Client: A tryptophan stands out among the many small and aliphatic residues of this site, on a MAPEG family protein from Mycosphaerellaceae.

The target sequence is MTSYLPGLPDLRRDNIALYTIPAFWLIAVTPRFLSMRLYEKQTGSKFDPRAPRNFTESVTHASNLDQETKGFIVRGEAAMLNSFENFGPFTAAVVAGSAAKLNPATLNGLTIAYLGSRVVYNWVYVNSTTIGMGYARSLSYLTGLGCLFAMFIQAGTKFKNAVL

The starting minibinder is KKKKKKKKKKNRKKMPKAMADFFEAQLKLLFVDDDDDDDDFLEALAQLMKEMEKFFELLGDDDDDDDGPFADFPARIFKALRNIFENIAKQ

Modelled complex:
Amino acid sequence: MTSYLPGLPDLRRDNIALYTIPAFWLIAVTPRFLSMRLYEKQTGSKFDPRAPRNFTESVTHASNLDQETKGFIVRGEAAMLNSFENFGPFTAAVVAGSAAKLNPATLNGLTIAYLGSRVVYNWVYVNSTTIGMGYARSLSYLTGLGCLFAMFIQAGTKFKNAVL
Amino acid sequence: KKKKKKKKKKNRKKMPKAMADFFEAQLKLLFVDDDDDDDDFLEALAQLMKEMEKFFELLGDDDDDDDGPFADFPARIFKALRNIFENIAKQ
């Protein structure tokens, strides 16, 4: 019997892949929310919602932030931007896999692994202070890219074969 | 101190193999045959998670800041994913 805790989906039978799209959005913006919290805590000033794309510039000019916090915020913004660059391709991969009717276990596995790789990517990017962490960031990115490509390849294979 | 420096040098020699193992697992995931069942696919995915777990374990052992509660967070994430996929594959 393949049971998880009560109330949890059966990942072999229940296809939850579409829900990973909004989950990725939340993962993508998490570094921004952490950065805003740190900014407000150290400066005593609220984040200005009127110019959200200027946040990094405001941080670099702030005289009441230490350099470690400025670095964290700049890298957190870069991580968020990278995630949003990949949001469209990921969404397309999930929709393609769903439309091709990939088995729930396969699609769930690939989408959950993608989310995990992006959580690690954000963590590595924000904490990246060494060359070794740069390689860690790259491999985390490639792990997610592999899951994304696997979804497109599997979907394409299904569509090619299903024509018959 | 001397033991820790020797372990750090040994881990640095292991890093090229860990990266090669990662790329091999990545390629296997991309090119699993059409006639393979979900168990083979999930096992390939679990293997990729295992290679990332190994990579971050080696990286964490080389880090001079070795005691933070979040220092092993990436390895823990990939270990959890590996366990999930291995368990599903056995069903």

Consultant: That is the target's Trp123, on one of the helices facing the three-helix binder. All structures and binding effects here are model predictions, not experimental findings. Each step mutates the binder and is compared with the working design, the best so far.

Client: What about Phe78His with Leu81Lys? Phe78 contacts target Ser117 and Val120, while Leu81 grazes Ile112, Ala113 and Gly116.

Consultant: Predicted affinity decreases sharply, and no reliable pose emerges. Polar groups probably suit this largely nonpolar surface poorly, though either mutation could be responsible.

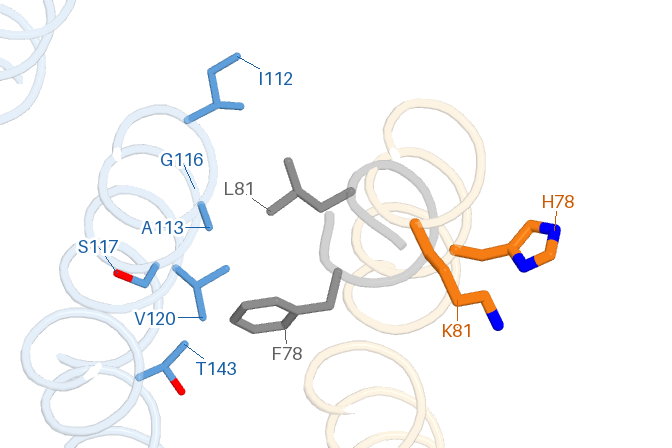
Phe78His and Leu81Lys overlaid near target Ala113, Ser117 and Val120, with old side chains gray, new ones orange and target residues blue. Here and below, any dashes link polar atoms that lie close in one sampled model; some don't hold up in repeat predictions, and the text doesn't count them.

Client: And Met49Tyr with Phe55Met? In helix 2, Met49 touches target Ala113, and Phe55 covers Tyr135, Ala136 and Leu139.

Consultant: That is a large predicted loss, with no dependable placement of the binder. Tyrosine may crowd Ala113, or methionine may cover less than the ring it replaces.

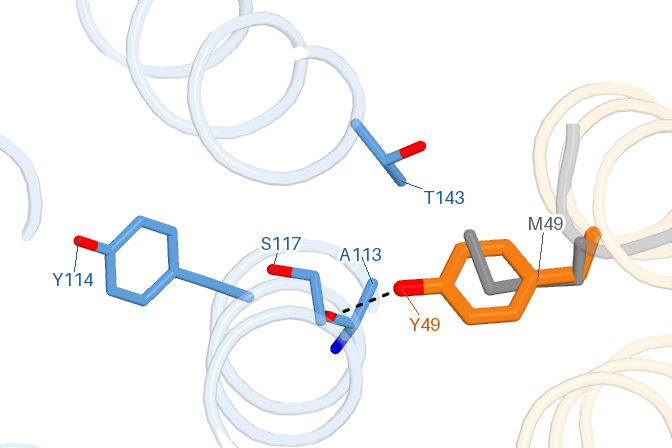
Met49Tyr beside target Ala113, Tyr114 and Ser117.

Client: Asp66Asn changes a loop residue with no stable target contact. What follows?

Consultant: Predicted affinity holds steady. Asparagine also stays clear of the target, so the charge here seems unimportant.

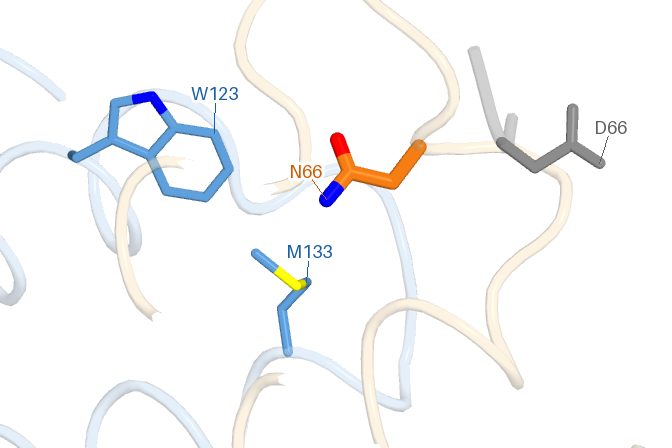
Asp66Asn with target Trp123 and Met133.

Client: How about Asp34Asn with Leu48Ile? Asp34, in a loop, has no lasting contact, and Leu48 meets target Thr143.

Consultant: There is no clear predicted gain or loss. Asn34 hydrogen-bonds to target Thr106 and Gln154, while Ile48 only brushes Thr143, so the effects may cancel.

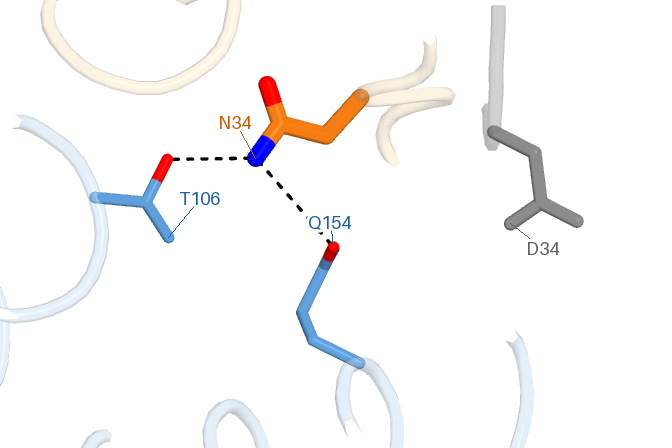
Asp34Asn near target Thr106 and Gln154.

Client: Phe78Trp enlarges the ring against target Ser117 and Val120. What happens?

Consultant: Predicted binding is about the same. Tryptophan keeps those partners and reaches Thr143, but binder Leu45 loses target Ala113. The larger ring apparently fits without net benefit.

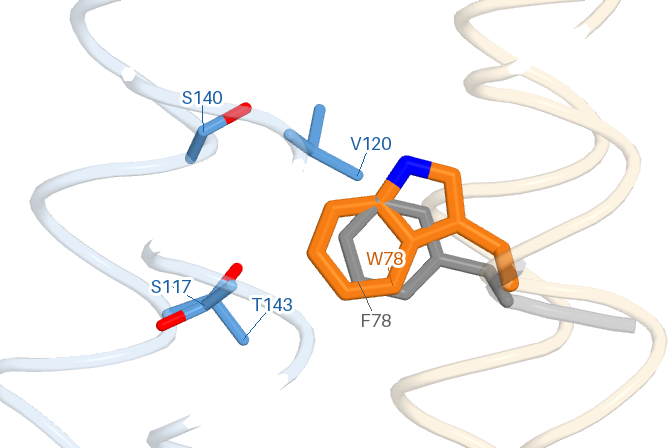
Phe78Trp among target Ser117, Val120 and Thr143.

Client: And Leu42Met with Gln91Asp? Leu42 touches target Ala105, and the terminal Gln91 touches Arg12.

Consultant: Predicted affinity barely moves. Methionine keeps the nonpolar contact, and aspartate only skims Arg12 despite their opposite charges. The starting sequence remains the working design.

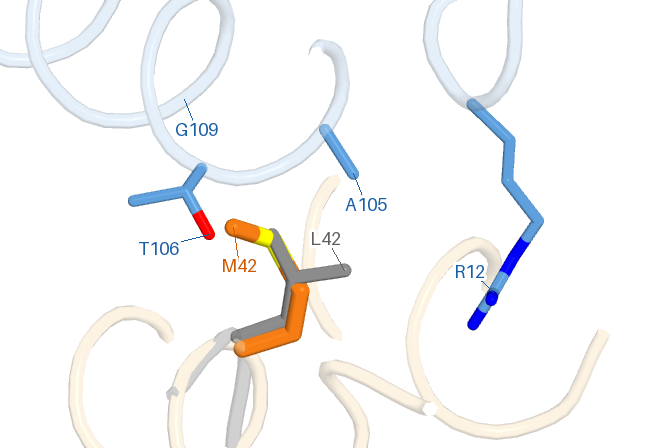
Leu42Met near target Arg12 and Ala105.

Client: What does Phe41Lys do? This helix 2 ring lies against target Thr106, Leu110 and Gln154.

Consultant: It is predicted to boost binding and enters the working design. Lys41 hydrogen-bonds to Thr106, and binder Asp34 settles against target Leu102 and Asn103, bonding to the latter's backbone. Some packing is lost, but this polar end of the site seems to reward hydrogen bonds more.

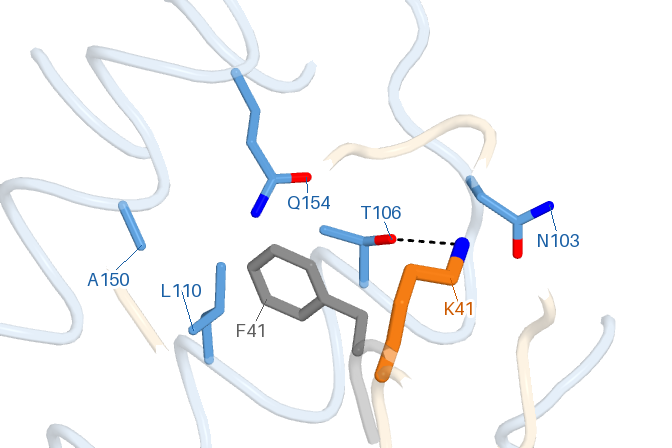
Phe41Lys with target Asn103, Thr106, Leu110 and Gln154.

Client: Phe73Tyr adds a hydroxyl to the ring touching target Val119 and Trp123. How does it fare?

Consultant: Predicted affinity stays level. Tyrosine keeps Trp123 but loses Val119, a contact that appears dispensable.

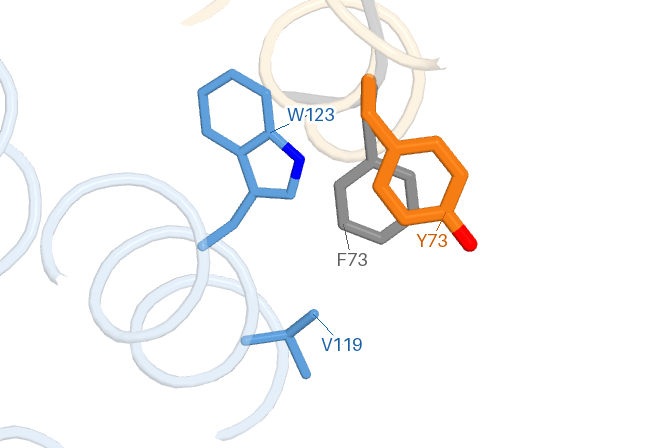
Phe73Tyr beside target Val119 and Trp123.

Client: And Phe56Leu, where the ring spans target Val120, Val124 and Ala136?

Consultant: Little change in binding is predicted. Leucine retains only Ala136, but binder Pro74 picks up target Val124 and binder Met52 reaches Ser140, perhaps compensating.

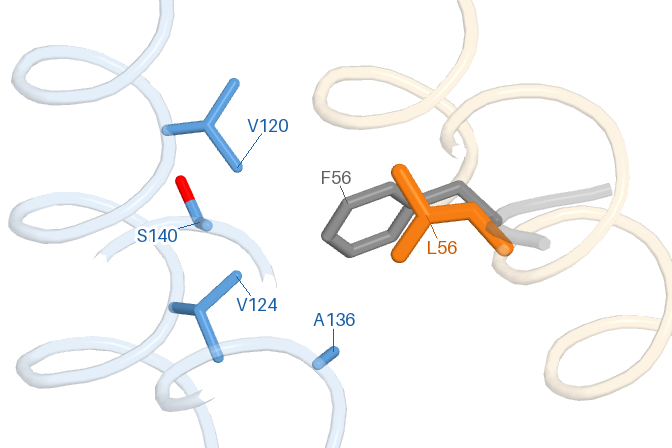
Phe56Leu among target Val120, Val124 and Ala136.

Client: What about Met52Leu with Phe73Tyr? Met52 rests on target Leu139, and Phe73 on Val119 and Trp123.

Consultant: The pair is predicted to diminish binding. Leu52 trades Leu139 for Thr143, Tyr73 has no steady partner, and binder Asp38 replaces Asp34 at target Asn103. Since Phe73Tyr alone is neutral, the branched leucine is the likelier cause, possibly only in combination.

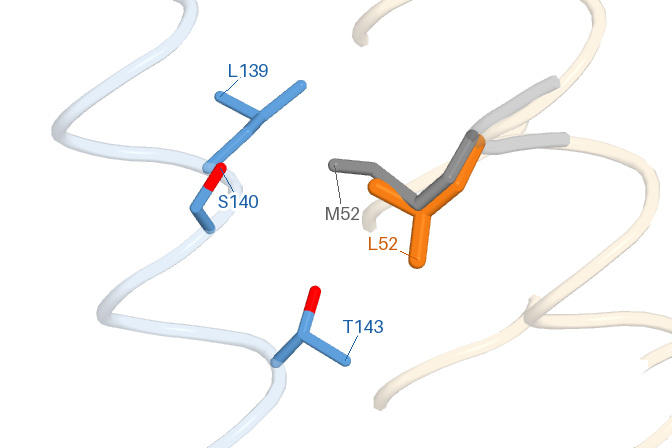
Met52Leu near target Leu139, Ser140 and Thr143.

Client: Leu59Met alters a helix 2 residue touching target Gly132. What is the result?

Consultant: Predicted affinity is essentially unchanged. Methionine also reaches Met133, but binder Phe55 loses target Tyr135, which may offset that.

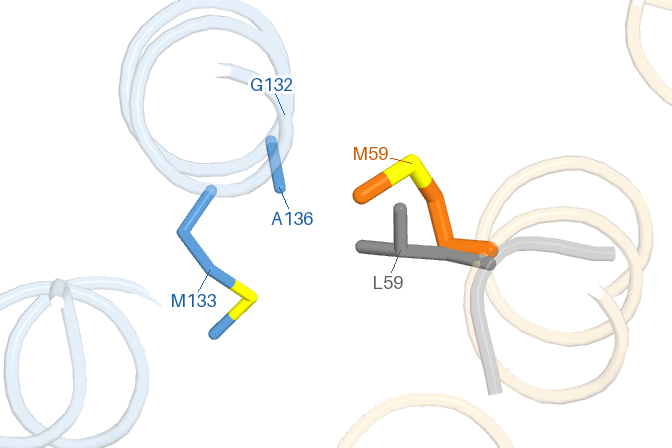
Leu59Met with target Gly132 and Met133.

Client: And Met52Tyr with Pro74Phe? Met52 contacts target Leu139, while Pro74, in helix 3, contacts Val120 and Trp123.

Consultant: The predicted loss is large. The binder shifts, with Tyr52 on target Gly116 and Phe74 on Val119 and Trp123, and helix 1 loses its hold on target Leu142. The added bulk probably cannot fit the original arrangement, though neither mutation is isolated.

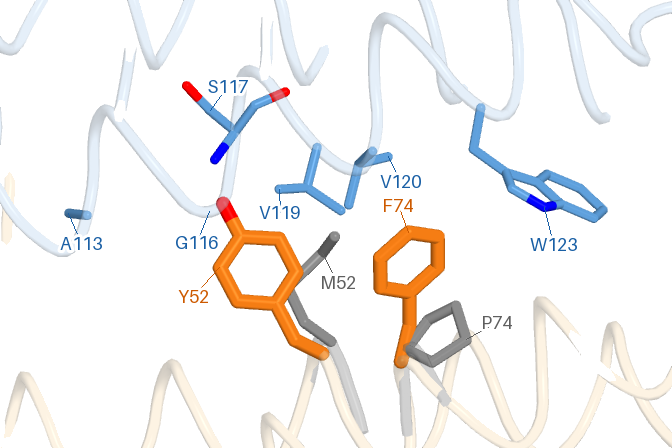
Met52Tyr and Pro74Phe with target Gly116, Val119, Val120 and Trp123.

Client: How about Leu42Phe with Pro74Ser? Leu42 now just grazes target Arg12 and Ala105, and Pro74 touches Val120 and Trp123.

Consultant: Predicted affinity increases, and both join the working design. Phe42 sits against Ala105, Ser74 keeps Val120, and the binder's Val32 backbone and Asp34 gain hydrogen bonds to target Gln154 and Asn103, respectively. The ring may fill space better, or removing proline may relax helix 3; the credit cannot be divided.

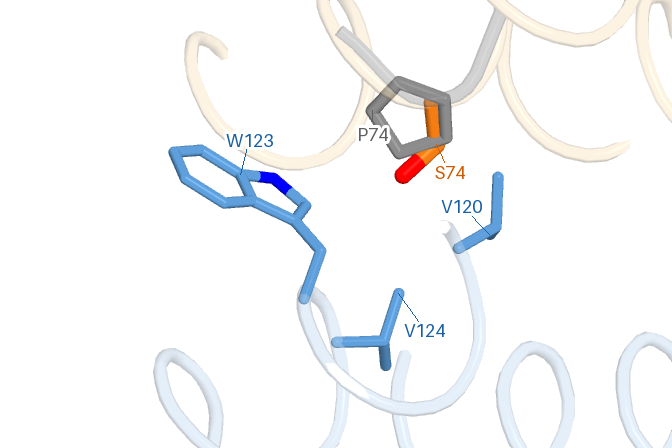
Pro74Ser beside target Val120 and Trp123.

Client: Phe73Lys replaces a ring that now touches only target Trp123. What comes of it?

Consultant: The prediction shows no real change in affinity. Lysine also lies against Trp123, so its long hydrocarbon stem can apparently stand in for the ring.

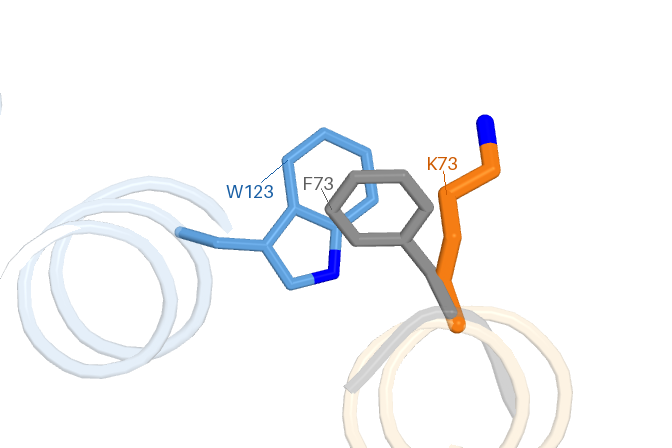
Phe73Lys against target Trp123.

Client: And Met52Pro with Ser74Ile? Met52 meets target Leu139 and Ser140, and Ser74 meets Val120.

Consultant: They are predicted to diminish binding severely, leaving no trustworthy pose. Proline probably disrupts the middle of helix 2, though isoleucine could also crowd Val120.

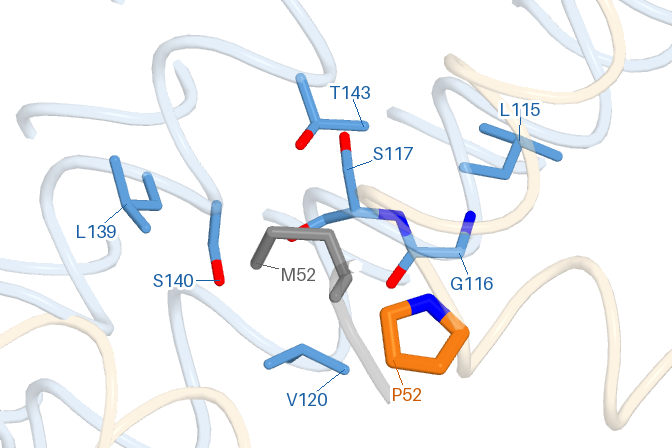
Met52Pro overlaid near target Leu139, Ser140 and Thr143.

Client: What of Ile84Leu, at a helix 3 position without a steady contact?

Consultant: Predicted binding remains similar. Leucine reaches target Leu11, but this peripheral contact seems to add little.

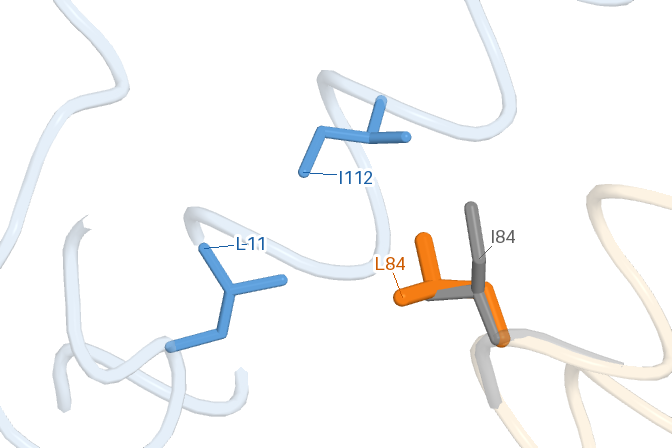
Ile84Leu near target Leu11 and Ile112.

Client: And Phe22Met with Leu29Ala, in helix 1? Phe22 covers target Leu139, Leu142 and Thr143, and Leu29 touches Leu110.

Consultant: Predicted affinity decreases steeply. Met22 keeps only Leu139, and Ala29 loses contact. Binder Gln26 moves its hydrogen bond from the target's Leu142 backbone to Thr143, and binder Met52 loses its partners. Reduced nonpolar coverage is the likely cause, from either mutation or both.

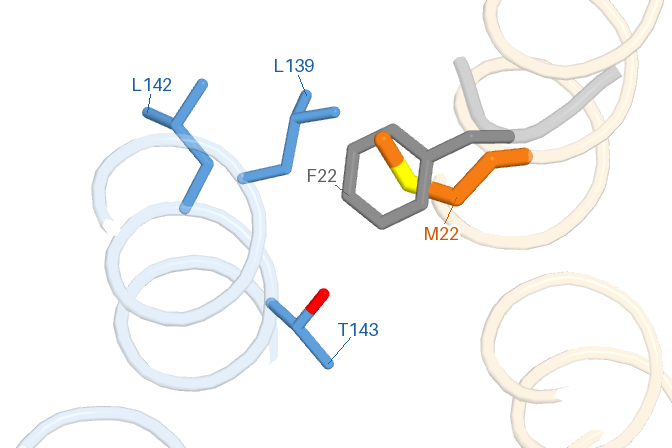
Phe22Met beside target Leu139, Leu142 and Thr143.

Client: Which design comes out best overall?

Consultant: The one carrying Phe41Lys, Leu42Phe and Pro74Ser, a predicted gain over the start with a confidently modelled interface.

Its sequence is KKKKKKKKKKNRKKMPKAMADFFEAQLKLLFVDDDDDDDDKFEALAQLMKEMEKFFELLGDDDDDDDGPFADFSARIFKALRNIFENIAKQ

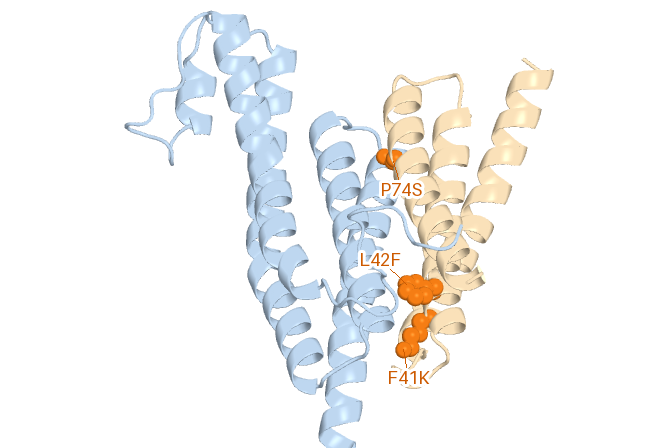
The final complex, with the target pale blue, the binder pale orange and side chains that differ from the start as orange spheres.

Client: So what does this target want from a binder?

Consultant: The predictions favor a nonpolar center: binder Phe22, Met52 and Phe55 around target Leu139, Leu29 on Leu110, Met49 on Ala113, and an aromatic residue at 78 with Leu81 along the helix bearing Val120. Much of that evidence comes from paired mutations.

At the polar end, they favor binder Lys41 and Asp34 hydrogen-bonding around target Asn103 and Thr106. Phe42 on target Ala105 and a small Ser74 on Val120 are favored as a pair. Position 73, facing Trp123, accepts a ring or a lysine, and 56, 59, 66 and 84 tolerate conservative changes.

The combinations to avoid are those that put polar residues at 78 and 81, bring bulk to 49 or 74, trim the helix 1 side chains, or replace Met52.